Designing a minibinder against RecO

An arginine on the surface of RecO, a DNA repair protein from Caldisericum exile, meets our starting minibinder through packing, a salt bridge and a hydrogen bond. The site around it includes charged loops and nonpolar helix faces.

The target sequence is: MGYININGLTITSFDTKETDRYVVMLTDKLGKINVKFKSVRTSTSKRSGYTDSFVYEKVQLYKKGNTYIATEIEMLDDFRDAKNDLSKMVVLLYIKELLLLLLPYEEENMEILDLTLKTLSFLSSVEPVYSKVALLYYMFHFMKLLGSPINFLQEHPKVIYFSFENNGFNENSGFTVDAVVYEESLLLNKMAYPEKLNIVKFNEILDLLNYYIIQKFELDEYKKFLESVKTLSVR

The 78-residue starting binder is: MIVIKFEDKELEKKVVKALKDILKELAKLVKKGNLRFRELTLYVDVDGKEYRVEVILNPKKDGEVEISAGAEPIPVKR

Structure prediction before any mutation:
Amino acid sequence: MGYININGLTITSFDTKETDRYVVMLTDKLGKINVKFKSVRTSTSKRSGYTDSFVYEKVQLYKKGNTYIATEIEMLDDFRDAKNDLSKMVVLLYIKELLLLLLPYEEENMEILDLTLKTLSFLSSVEPVYSKVALLYYMFHFMKLLGSPINFLQEHPKVIYFSFENNGFNENSGFTVDAVVYEESLLLNKMAYPEKLNIVKFNEILDLLNYYIIQKFELDEYKKFLESVKTLSVR
Amino acid sequence: MIVIKFEDKELEKKVVKALKDILKELAKLVKKGNLRFRELTLYVDVDGKEYRVEVILNPKKDGEVEISAGAEPIPVKR
Repeated sequence: MGYININGLTITSFDTKETDRYVVMLTDKLGKINVKFKSVRTSTSKRSGYTDSFVYEKVQLYKKGNTYIATEIEMLDDFRDAKNDLSKMVVLLYIKELLLLLLPYEEENMEILDLTLKTLSFLSSVEPVYSKVALLYYMFHFMKLLGSPINFLQEHPKVIYFSFENNGFNENSGFTVDAVVYEESLLLNKMAYPEKLNIVKFNEILDLLNYYIIQKFELDEYKKFLESVKTLSVR
Repeated sequence: MIVIKFEDKELEKKVVKALKDILKELAKLVKKGNLRFRELTLYVDVDGKEYRVEVILNPKKDGEVEISAGAEPIPVKR
């Protein structure tokens, strides 16, 4: 009936046949929702950037039937320094895909919003070489917050395996895991904030994370995304 | 194929040069079928000034990706 004020992070948008744009937003109060932005195809509205991806903004919403309509908008952070480099853009593509495919609509999830904002802030503040740690940090914590944490061991055995059947790192079966892969993964999983670290085994850890996501969720759209982005991530 | 056109031709050349590699790599994603990535905003520094550039990656029926600008570049404050 009335207006609702939210803080929200834009994820992606799409145009309709009219002058309006729908934006998928991850919000503090309403979870992931679709929001209608009216008349955004004017030159004045385009200059504001309110419907670009990964813009954090305060929005006054009006609910009309099943539709949320943005009425008042205040930019909080546009994360522009994360949008000027290919390596950083690859991290943004992963975050977008994970949020769109794996996060349910209309469920409050302040923890995933907070994780996403922390990662974007870090990415905006560091050199591109730290895109690798930002991505892996995000993925470990995203899975944990979705209720599908990767298993770690209490003690470091001589031989470490990784398998879906054992929910991650284990002593029993699966892919044999290099000690550095395990040690870096453990550090990333325990890290409260992303830090400036060089990840020696980036590709190996990313492959394990993607294997786990594919096995857990069985999403063809994610497999297709992975085939596209793996050709870019090396550079 | 990059078909970005601006009114300021000197700025056009510099922006296209600065973004060329990023745009070519992003076009591969559209060519491979990642359609969630057809419009995007990039920020580029040209001669000490920062610009917000809206680009459209438009797949064509022959499998090529056409890259155009959605608007004139917008200078941003720092």

That arginine is the target's Arg80, and the binder's two strands and tail gather around it, while the binder's first helix lies against target Leu86, Val229 and Leu232. All structures and changes in binding described here are computed predictions, with no measurement to confirm them. Each design is made from, and compared with, the best so far, called the incumbent.

Problem. What follows from glutamine in place of Leu26, in the binder's first helix, with phenylalanine in place of Asn34, in the following loop?

Solution. The design ranks far worse. Leu26 only grazes target Leu86, as Asn34 does target Phe225 and Ser228, and the variant cannot be placed reliably. Such light contacts do not explain so large a loss.

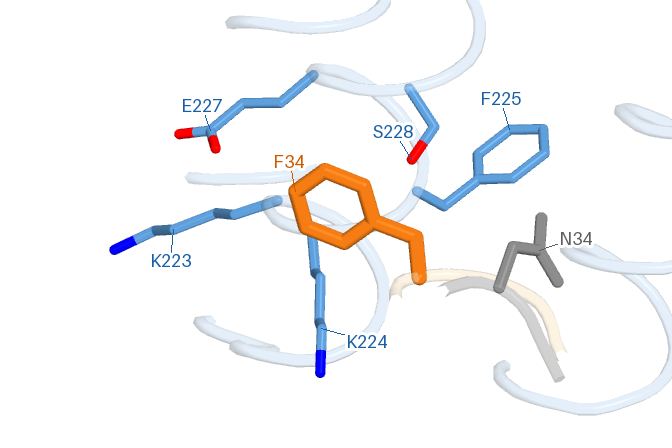
Phenylalanine in place of Asn34 near target Phe225 and Ser228, with the old side chain gray, the new one orange and target residues blue. Here and below, any dashes link polar atoms that lie close in one sampled model; the text follows the consensus of the predictions, so the two can differ.

Problem. How does leucine fare in place of Tyr43, on the binder's first strand?

Solution. It is predicted to impair binding greatly. Tyr43 packs against target Arg80 and Lys83 and shares a backbone hydrogen bond with the latter. Leucine yields no dependable pose, perhaps because these long side chains need a flat ring to rest on.

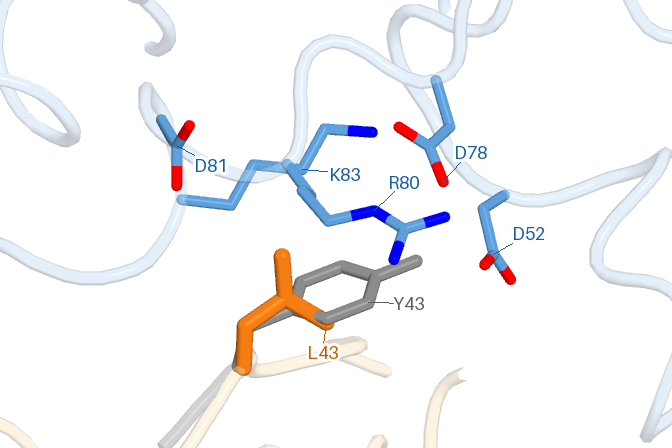
Leucine in place of Tyr43, beside target Arg80 and Lys83.

Problem. What does leucine in place of Lys32 do in the first helix?

Solution. This design ranks worse. Lys32 rests on target Ser228, whereas leucine finds no lasting partner. Binder Phe37 gains packing with target Lys96, but binder Leu29 and Arg36 lose theirs with target Val229 and Glu97 respectively, suggesting that the helix and loop shift.

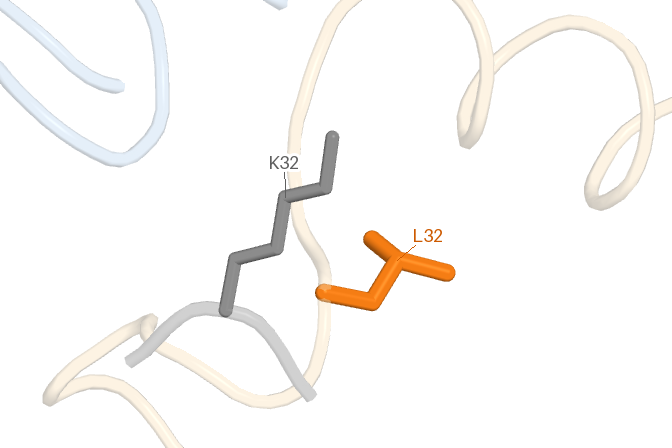
Leucine in place of Lys32, with no target residue near enough to draw.

Problem. Take glutamine in place of Glu25, in the first helix, and alanine in place of Leu42, on the first strand. What happens?

Solution. Together they are predicted to impair binding. Glu25 lies against target Leu86 and Leu232, and Leu42 against target Met89; the variant's placement is uncertain. Alanine plausibly leaves the methionine less covered, though either edit could be responsible.

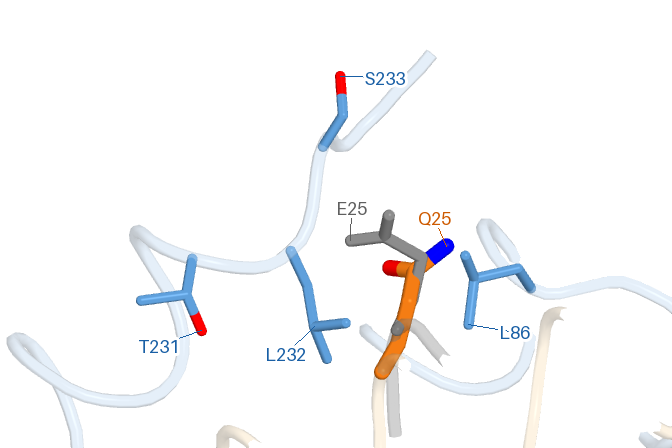
Glutamine in place of Glu25, near target Leu86, Leu232 and Ser233.

Problem. On the two strands, what comes of glutamine in place of Glu39 and isoleucine in place of Arg52?

Solution. The pair ranks far worse. Glu39 forms a salt bridge with target Arg21, although it sits near the like-charged target Asp15. Arg52 pairs with target Asp52 and hydrogen-bonds to the backbone of target Lys46. Neutral replacements cannot form either salt bridge, which may be why no convincing complex emerges.

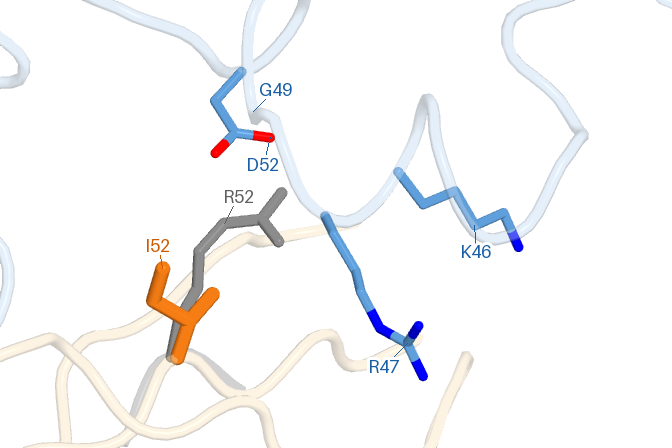
Isoleucine in place of Arg52, near target Lys46 and Asp52.

Problem. How does histidine in place of Glu25 compare with the incumbent?

Solution. It ranks far worse, with no trustworthy pose. A rigid ring may fit poorly where the flexible glutamate lies along target Leu86 and Leu232. The charge could also matter, since the earlier glutamine design lacks it too.

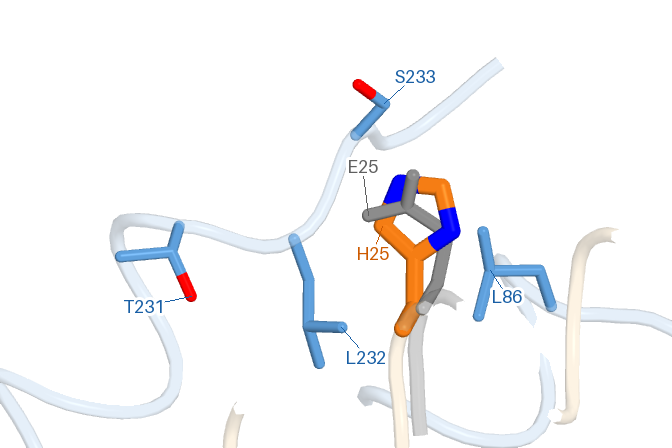
Histidine in place of Glu25, beside target Leu86 and Leu232.

Problem. Consider proline in place of Arg36, in the loop after the first helix, with arginine in place of Glu50, on the second strand. What do you expect?

Solution. These edits are predicted to impair binding severely. Arg36 forms salt bridges with target Glu97 and Glu221 and touches target Leu100, while Glu50 pairs with target Arg80. The new contacts cannot be read with confidence. Proline removes a charge and restricts the backbone, and the added arginine could repel Arg80, so both are suspects.

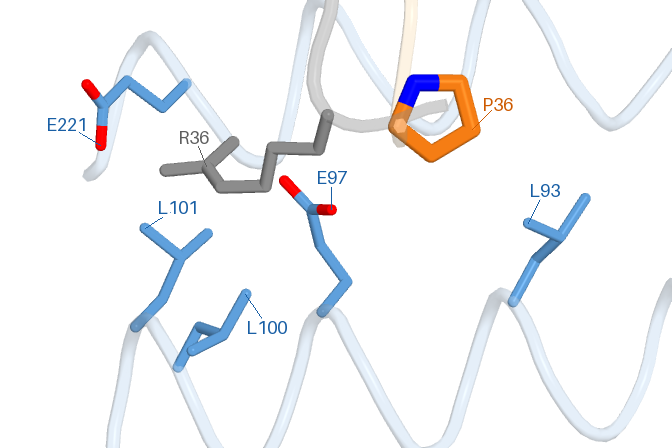
Proline in place of Arg36, near target Glu97, Leu100 and Glu221.

Problem. What about alanine in place of Glu39, with methionine in place of Glu54 on the second strand?

Solution. The result ranks far worse and has no settled position on the target. Glu54 has no steady target partner, so losing the bridge from Glu39 to target Arg21 is the more obvious explanation, although the edits are not separated.

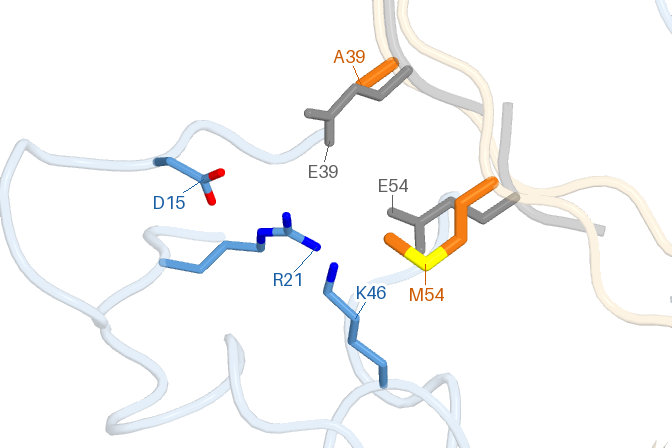
Alanine in place of Glu39 and methionine in place of Glu54, with target Asp15, Arg21 and Lys46.

Problem. Where does a design rank with arginine in place of Glu39 and asparagine in place of Arg52?

Solution. It ranks far worse. A positive residue at binder position 39 might in principle pair with target Asp15, but it would also face target Arg21, and asparagine gives up the salt bridge to target Asp52. No reliable pose shows which matters more.

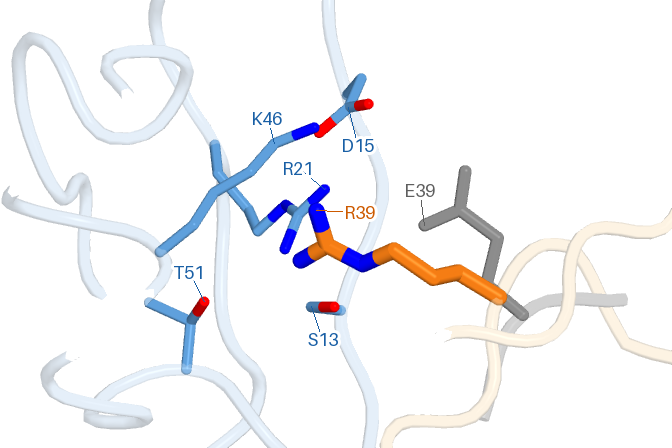
Arginine in place of Glu39, near target Asp15 and Arg21.

Problem. What is the effect of valine in place of Leu26, with methionine in place of Arg78 at the binder's very end?

Solution. The combination is predicted to impair binding sharply, and its placement is unclear. Arg78 packs against target Arg80, despite their like charges, and forms a salt bridge with target Asp81 that methionine cannot make. Leu26 hardly reaches the target, but valine is a poorer helix former and might disturb the binder itself.

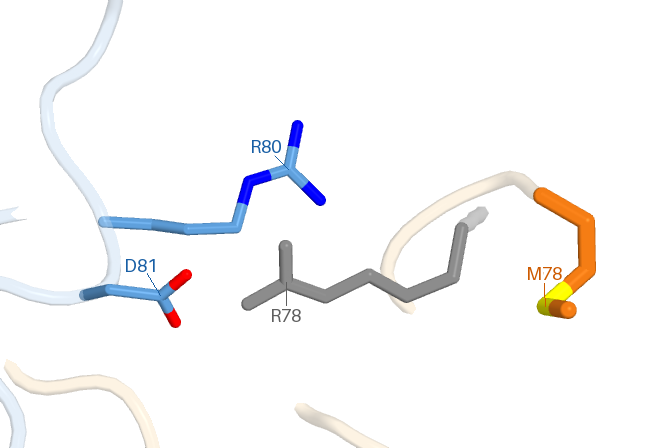
Methionine in place of Arg78, beside target Arg80 and Asp81.

Problem. How does histidine in place of Glu39 fare alongside serine in place of Arg78?

Solution. This pair ranks far worse. It removes the binder's charged partners for target Arg21 and Asp81, and no credible pose remains. Every replacement of Glu39 so far accompanies a large loss, but always with a second edit, so its importance is an inference.

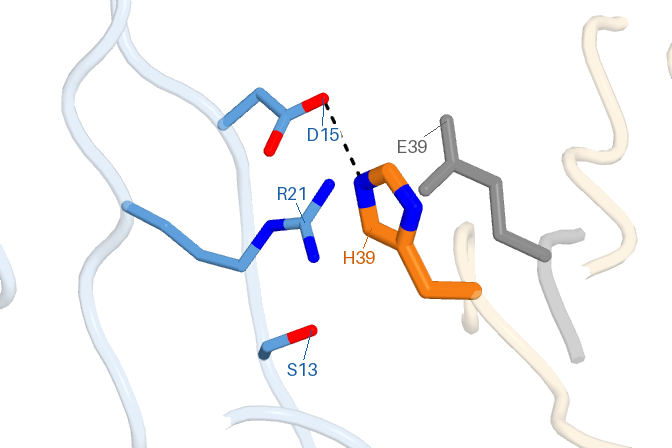
Histidine in place of Glu39, near target Ser13, Asp15 and Arg21.

Problem. What happens with tyrosine in place of Leu29, in the first helix?

Solution. The edit is predicted to improve binding, and this design becomes the incumbent. Leucine touches target Ser228, Val229 and Leu232. Tyrosine keeps these contacts and also reaches target Leu93 and Phe225, so the larger ring appears to fill a mostly nonpolar hollow between target helices.

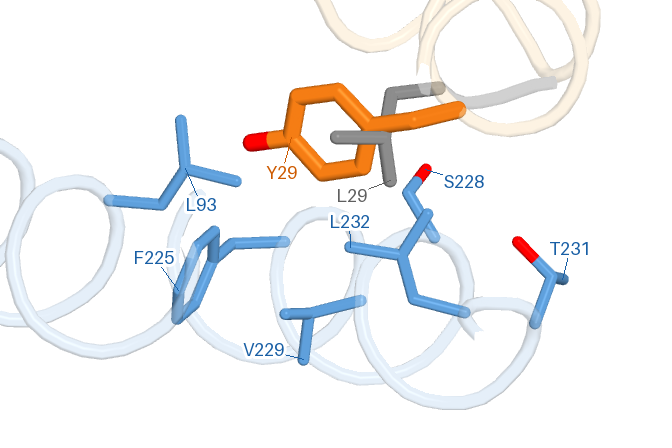
Tyrosine in place of Leu29, among target Leu93, Phe225, Val229 and Leu232.

Problem. With Tyr29 carried forward, what does alanine in place of Lys32 do?

Solution. It ranks about the same, and the incumbent stays. Lysine here packs against target Ser228 and Thr231; alanine keeps only Ser228, while binder Arg78 comes up against target Arg80. The lysine seems dispensable in this setting, so the earlier loss with leucine may reflect that residue's branched shape.

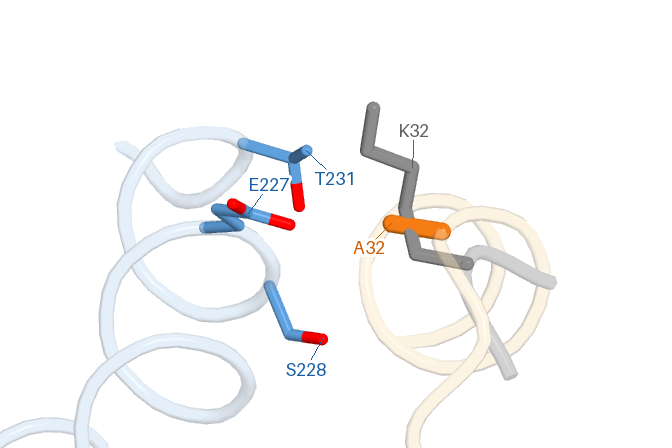
Alanine in place of Lys32, near target Ser228 and Thr231.

Problem. In the binder's tail, what comes of arginine in place of Lys77?

Solution. Predicted binding is essentially unchanged, and the edit is not kept. Both residues hydrogen-bond to target Arg80 through their backbone, which probably explains why the swap matters little. Elsewhere, binder Glu54 approaches the like-charged target Asp52 without evident cost.

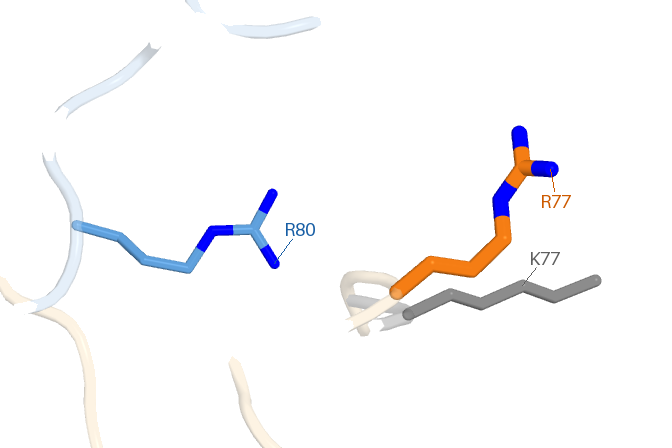
Arginine in place of Lys77, beside target Arg80.

Problem. How does tryptophan fare in place of Ala71, in a loop toward the binder's end?

Solution. The design ranks worse. Alanine makes no steady target contact, while tryptophan packs against target Lys46. New hydrogen bonds join binder Arg36 to target Lys96 and binder Arg52 to target Arg47, but the one from binder Lys77 to target Arg80 disappears. The bulky ring may displace the tail, costing more than the added contacts repay.

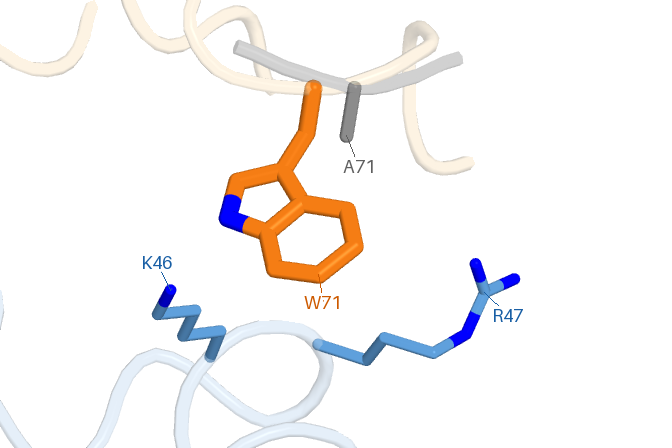
Tryptophan in place of Ala71, near target Lys46 and Arg47.

Problem. What follows from phenylalanine in place of Tyr29, together with phenylalanine in place of Leu40 on the first strand?

Solution. The pair ranks far better and gives the new incumbent. Phe29 keeps the tyrosine's contacts, so those need no hydroxyl. Leu40 only brushes target Met89, whereas Phe40 packs against both Met89 and target Leu93. Binder Phe37 also gains contact with target Lys96, Glu97 and Leu100. The rings seem to cover this surface more completely, although neither edit can take the credit alone.

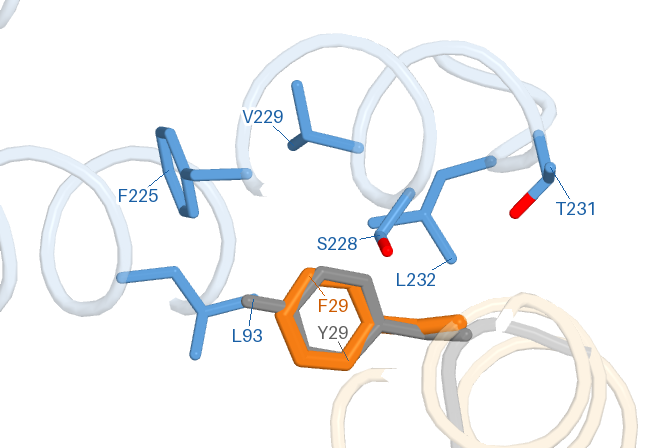
Phenylalanine in place of Tyr29, among target Leu93, Phe225, Val229 and Leu232.

Problem. With both phenylalanines retained, what does glutamine in place of Tyr43 do?

Solution. It is predicted to impair binding greatly. Tyrosine still rests on target Arg80 and Lys83 in the incumbent, while the glutamine variant cannot be positioned with confidence. Neither nonpolar leucine nor polar glutamine substitutes for it, suggesting that tyrosine's ring, perhaps with its hydroxyl, holds the strand in place.

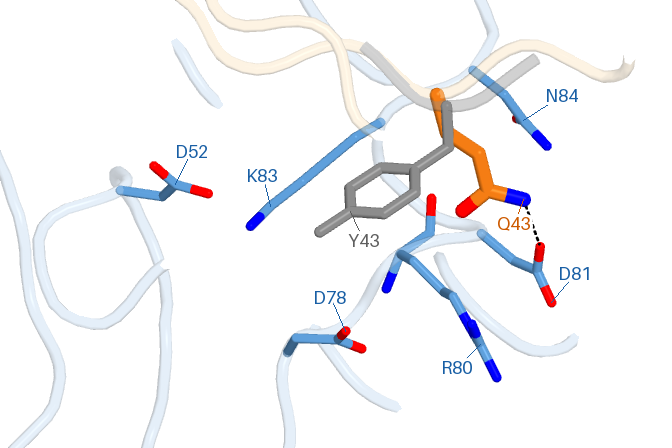
Glutamine in place of Tyr43, beside target Arg80 and Lys83.

The best design overall has phenylalanine in place of both Leu29 and Leu40. It ranks far better than the start, and its interface is predicted with confidence.

Its sequence is: MIVIKFEDKELEKKVVKALKDILKELAKFVKKGNLRFREFTLYVDVDGKEYRVEVILNPKKDGEVEISAGAEPIPVKR

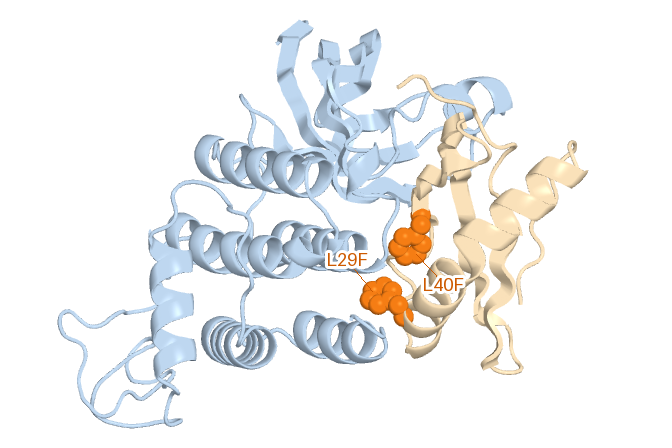
The whole final complex, with the target pale blue, the binder pale orange and the side chains that differ from the start as orange spheres.

What, then, does RecO want from a binder? The predictions favor aromatic side chains over the nonpolar patch formed by target Met89, Leu93, Phe225, Val229 and Leu232. A ring at binder position 29 has support from a single edit, and the best arrangement has phenylalanine at both 29 and 40, with Phe37 packing nearby. They also favor keeping binder Tyr43 against target Arg80 and Lys83, and binder Glu25 beside target Leu86.

Around that core, the predictions favor complementary charges: binder Arg36, Glu39, Glu50 and Arg52 opposite target Glu97, Arg21, Arg80 and Asp52 respectively. That evidence comes from paired edits, as does the case for keeping binder Leu26, Leu42 and Arg78. Binder position 32 tolerates alanine and position 77 arginine. The things to avoid are removing those salt bridges, trading Tyr43 for leucine or glutamine, and placing histidine at 25, leucine at 32 or tryptophan at 71.